# Nanobody substitutions against an SRPBCC domain-containing protein

The target is an SRPBCC domain-containing protein from Bacteroidota: MFQIFHDVDIKASASDIYKMITTEEGLNIWWTTKSSGTPQINQQYNFYFTDDYDWYARVIDCETDKFINFKLEKADKDWISTSLKFEIIPKDTTTNMLRFEHIGWKQANDHFRRTNFCWGQYLAIMKKWLEK

The starting nanobody, numbered sequentially along its chain: QVQLQESGGGLVQAGGSLRLSCAASGRTISNYIMGWYRQAPGKERELVATIFGETFIDYADSVRGRFTIARDNAKNTVYLQMNSLNPEDTAVYYCNAALPMFADRKGAHYWGQGTQVTVSS

The predicted pose of the binder on its target:
């Protein structure tokens, strides 16, 4: 199994970071075109990008302002059964580190390599938004 | 659904300048890679410039230093400032939007109808 990792320092509160990852308004700023869901174990999120890329994931674990773990249920073939893990780790009084993992890839194929770069771009957008 | 409408094309003499605009509707474009492409008669459509966020800007070698891409998220609009135009810049210019994860997939791109730029010598 192969994994994607990104650690990003963000000068923002844990609550603000958590909202960017878990709310429709937050997700639509940096990642999705539309979305829905509730950050509670076993609840399903919709991650809508286009009619051809209308994805779904289930919250398999979470704790407010600390972490959330999504498991993909409908997505591209190589994303199915992968998980997106977001963990917010305090660094100092003004900064939290967002630890991102995309785990459960069966192959380090071309799409895996491209996705690795895309996640970096998306997380940079989230960081920029939160630090303004 | 994202709809894109280009404007600002026209006829200009070599050495002149034009500013193209692309107004987006249907969705906000803040999380899209926005781009300009161009197609001269009998040629394939080619990339001119892309912008994603404030940090990820890229230009084709043929326009680097002469063209500037910019975005105004409050107006949901992307611009292409074209300076020092030469006749080889003559083409239909198209605005493009795609999400980063799907930018390699042709069916996930939204296109405008294009605006003609003609540079005379």

All structures and binding effects described here are computed, not measured.

## S30F + A103V

What do larger hydrophobic side chains do in CDR1 and CDR3? The predicted effect is positive. Binder S30 only grazes target I29, whereas F30 rests against I29, I125 and W129, plausibly burying greasy surface. Position 103 has no steady contact before or after. Neither substitution is tested alone, and both enter the reference, the best design so far.

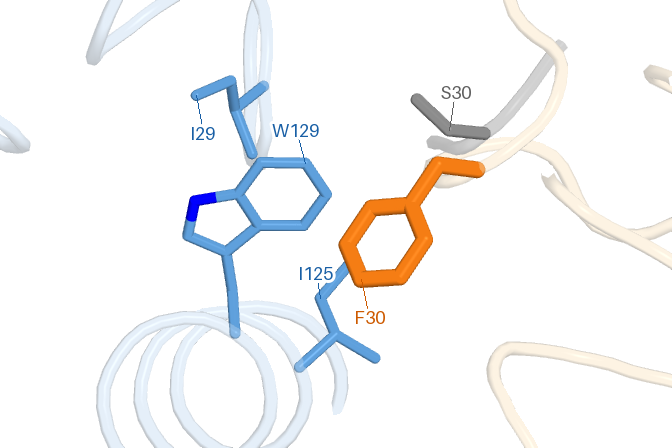
S30F near target I29, I125 and W129, with the old side chain gray, the new one orange and target residues blue. Dashes in these pictures mark polar contacts in a single prediction; some don't hold up in repeat predictions, and the text doesn't count them.

## F52R + D104N

Can CDR2 take an arginine while CDR3 gives up an acid? This candidate ranks far lower. Binder R52 hydrogen-bonds to target Q121 and reaches F117, but loses the phenylalanine's contact with I125. Position 104 only brushes target R114 either way. A charge may suit the partly hydrophobic site around position 52 poorly.

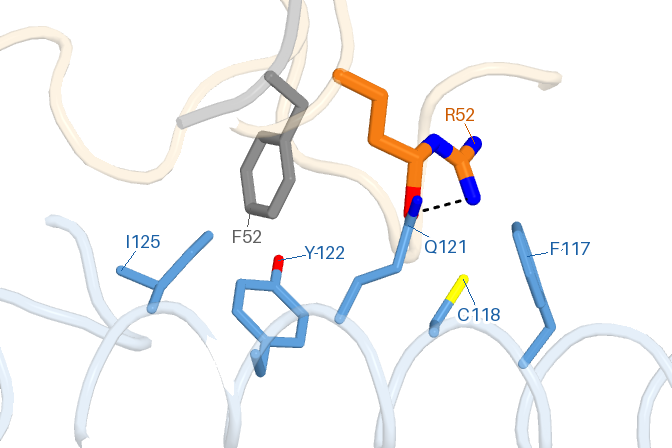
F52R with target F117, Q121, Y122 and I125.

## P100A + R105Y

How does CDR3 fare with alanine for proline and tyrosine for arginine? The calculation disfavors the pair. Binder A100 gains a backbone hydrogen bond to target R114 but gives up the proline's fit against C118 and Y122. Binder Y105 loses the arginine's salt bridge to target D76 and its hydrogen bonds to Y53 and H111. Either loss could matter.

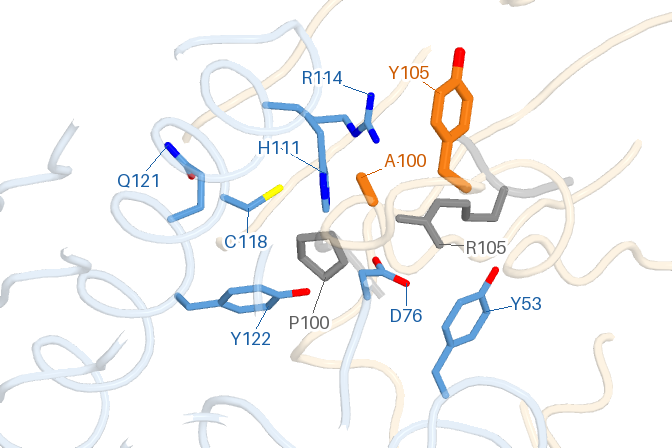
P100A and R105Y with target Y53, D76, H111, C118 and Y122.

## E54D + P100V

What about a shorter acid in CDR2 and valine in CDR3? The candidate comes out behind in the prediction. Binder D54 keeps the salt bridge to target K128, while V100, like alanine, trades contact with C118 and Y122 for a backbone bond to R114. The repetition suggests that proline's ring fits this spot or helps shape the loop.

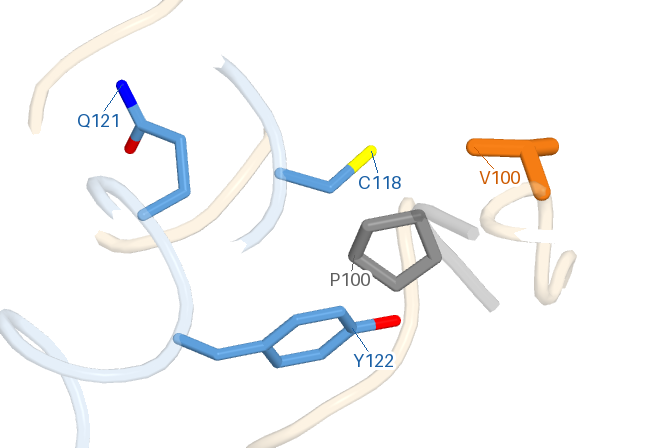
P100V beside target C118, Q121 and Y122.

## F52G + R105Y

What if glycine at 52 accompanies tyrosine at 105? The predicted effect is strongly negative. No reliable binding arrangement emerges, so the new contacts are unknown. The pair removes both the ring that meets target Q121 and I125 and the charge that pairs with D76.

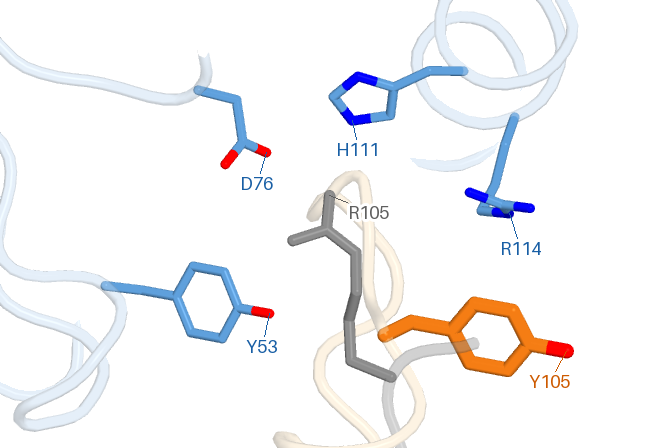
Position of R105Y relative to target Y53, D76, H111 and R114.

## N31W + M101L

Does the interface accept tryptophan in CDR1 and leucine in CDR3? Together they are predicted to destabilize the complex substantially. Binder L101 retains methionine's aromatic neighbors, target W31, F49, W79 and Y122, and adds W55. The new tryptophan touches target I125 but loses asparagine's hydrogen bonds to the backbone of target W31 and T32. Those bonds may be the cost, though leucine's branched shape could also fit less well.

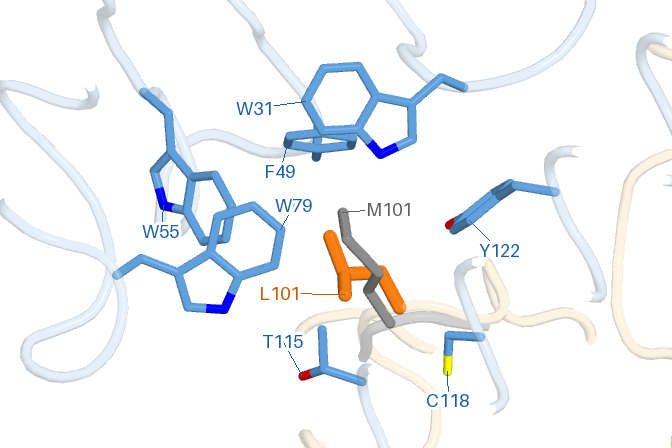
M101L among target W31, F49, W55, W79 and Y122.

## Y32F + F102M

What follows from removing a hydroxyl in CDR1 and a ring in CDR3? The candidate ranks higher and becomes the reference. Binder F32 exchanges a hydrogen bond to target T33 for contact with T50, and binder N31 bonds to T33 instead. Binder M102 meets the same target F49, Y53 and W55 as phenylalanine, perhaps adapting better through its flexibility. The whole nanobody shifts, and the credit cannot be divided.

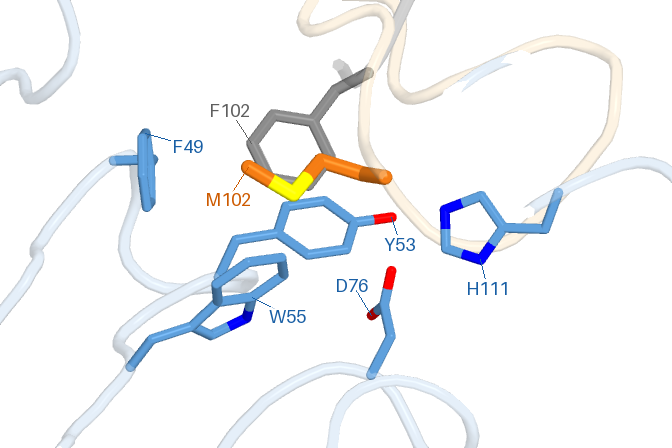
F102M against target F49, Y53 and W55.

## L99F

Would an aromatic ring serve better at CDR3 position 99? It is disfavored by the calculation. Both side chains lie against target F49, so the ring finds no new partner, while binder N31 loses its bond to T33 and other contacts rearrange. The extra bulk may nudge the neighboring loops.

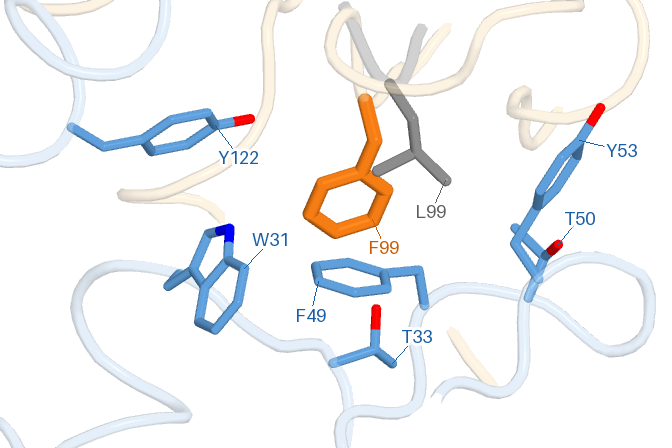
L99F with target T33, F49, T50 and Y53.

## F52T

Is a small polar residue enough at CDR2 position 52? Threonine ranks lower. Binder F52 covers target Q121, Y122 and I125, while T52 scarcely reaches Q121. This lone substitution supports the inference that the helix there needs a large hydrophobic partner.

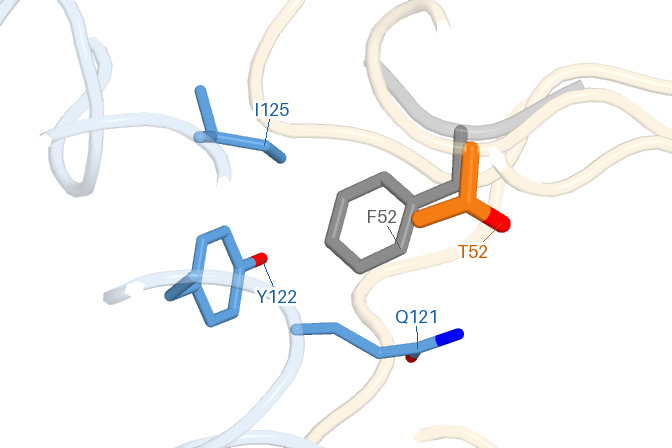
F52T facing target Q121, Y122 and I125.

## T55D

What does a negative charge do at CDR2 position 55? It is predicted to stabilize the complex and joins the reference. Binder T55 merely leans on target K128; D55 keeps that contact and adds a salt bridge, the likely source of the gain. Backbone hydrogen bonds also appear between CDR3 and target H111 and R114.

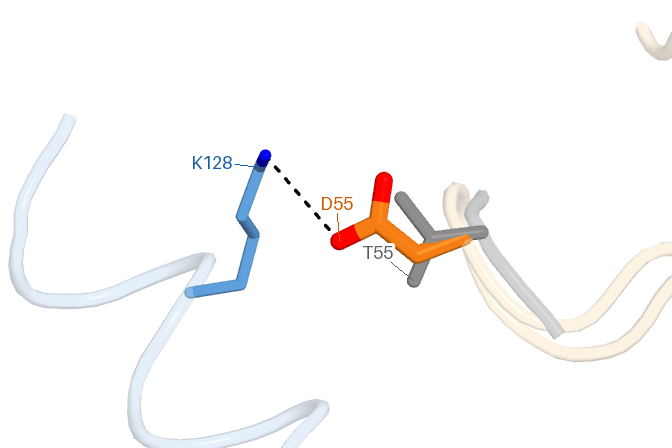
T55D next to target K128.

## R105E

Does reversing the charge at CDR3 position 105 matter? The prediction is essentially unchanged, and the reference stays. By now, binder R105 sits near the like-charged target R114 instead of pairing with D76. Glutamate removes that pairing of like charges but touches R114 without a salt bridge, so charge here seems to count for little.

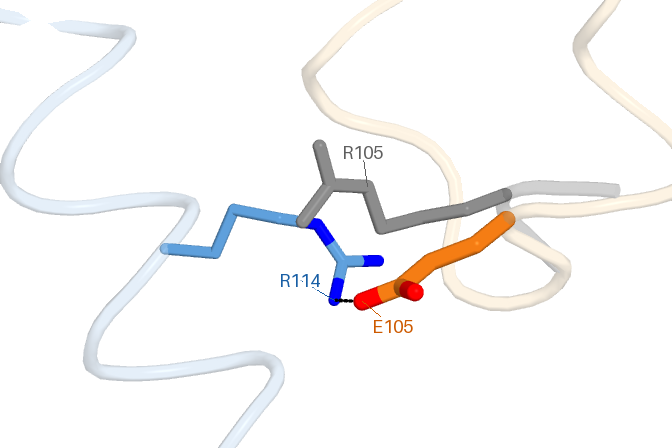
R105E next to target R114.

## F30I + M102F

How does isoleucine in CDR1 combine with phenylalanine's return to 102? The pair comes out far behind in the prediction. Binder I30 contacts target I29 instead of I125. Binder F102 keeps the same aromatic neighbors but lacks M102's backbone bond to target R114. Earlier references carried F102, so it is tolerated in some settings, and either substitution may be responsible here.

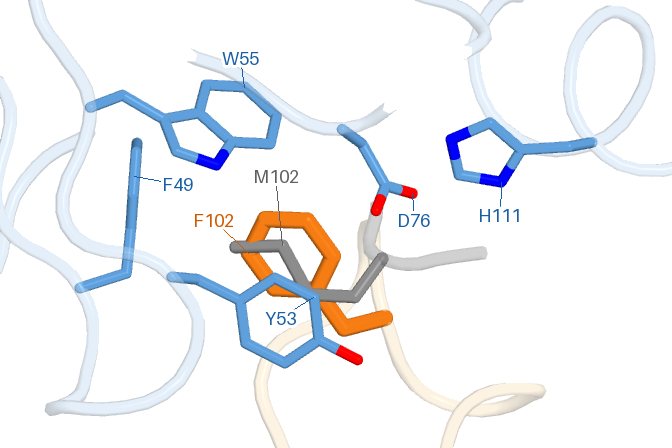
M102F with target F49, Y53 and W55.

## E54R

Can CDR2 position 54 switch from acid to base? The predicted effect is negative. Binder E54 now forms a salt bridge with target K132, whereas R54 finds no lasting partner. Repulsion from target K128 and K132 probably contributes, and binder V103 also loses backbone bonds to H111 and R114.

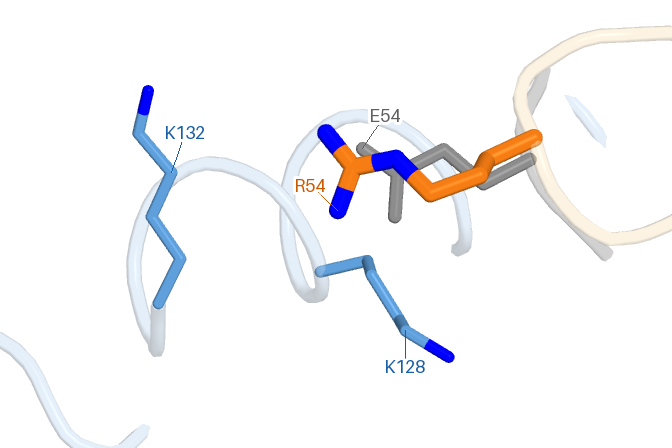
E54R near target K128 and K132.

## F30L + E54Y

What happens with leucine in CDR1 and tyrosine in CDR2? The candidate ranks about level, leaving the reference in place. Binder L30 preserves the contact with target I125. Binder Y54 gives up the K132 salt bridge but lies along target I125 and K128, which may compensate.

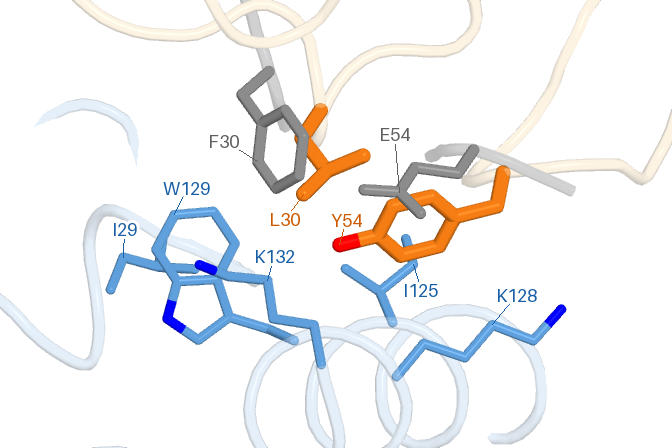
F30L and E54Y with target I125, K128 and K132.

## R27K + F52R

Does lysine in CDR1 work alongside arginine at 52? The calculation strongly disfavors this candidate. Binder K27 keeps touching target T33 and leaves the like-charged K34. Binder R52 retains target Q121 and Y122 but again loses I125, and binder E54's salt bridge disappears. Arginine at 52 is the likelier culprit, since both candidates carrying it rank far lower.

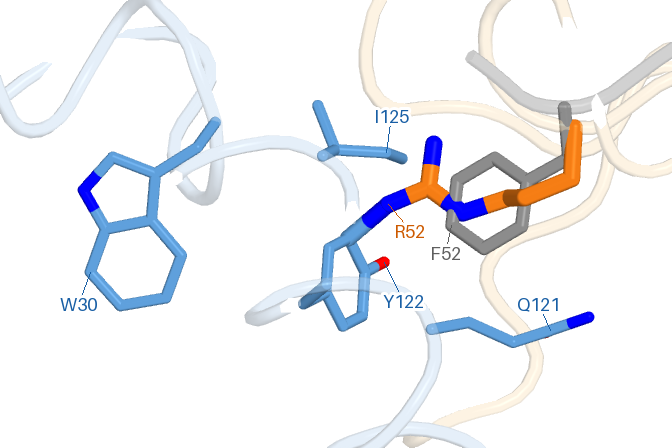
F52R with target Q121, Y122 and I125.

## The resulting design

The best design carries S30F + Y32F + T55D + F102M + A103V and ranks far above the start, with a confidently predicted interface.

Its sequence is: QVQLQESGGGLVQAGGSLRLSCAASGRTIFNFIMGWYRQAPGKERELVATIFGEDFIDYADSVRGRFTIARDNAKNTVYLQMNSLNPEDTAVYYCNAALPMMVDRKGAHYWGQGTQVTVSS

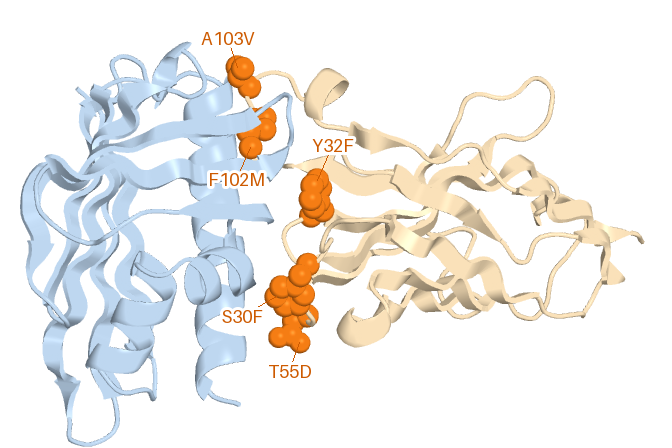
The final complex, with the target pale blue, the binder pale orange and side chains that differ from the start as orange spheres.

## What this target wants

The predictions favor hydrophobic cover for the target helix bearing Q121, Y122 and I125: phenylalanine at binder 52, supported by F56 and by phenylalanine or perhaps leucine at 30. Beside target K128 and K132, they favor aspartate at binder 55, with glutamate or possibly tyrosine at 54.

In CDR3, they favor L99, P100, M101 and M102 against the target's largely aromatic surface, with the loop's backbone bonding to H111 and R114. In CDR1, the favored design keeps N31 for hydrogen bonds and sets F32 against target T50. Support for binder positions 30 to 32 and 100 to 102 comes only from paired substitutions.

The calculation argues against small or positively charged residues at binder 52, arginine at 54, phenylalanine at 99 and, less certainly, replacing P100.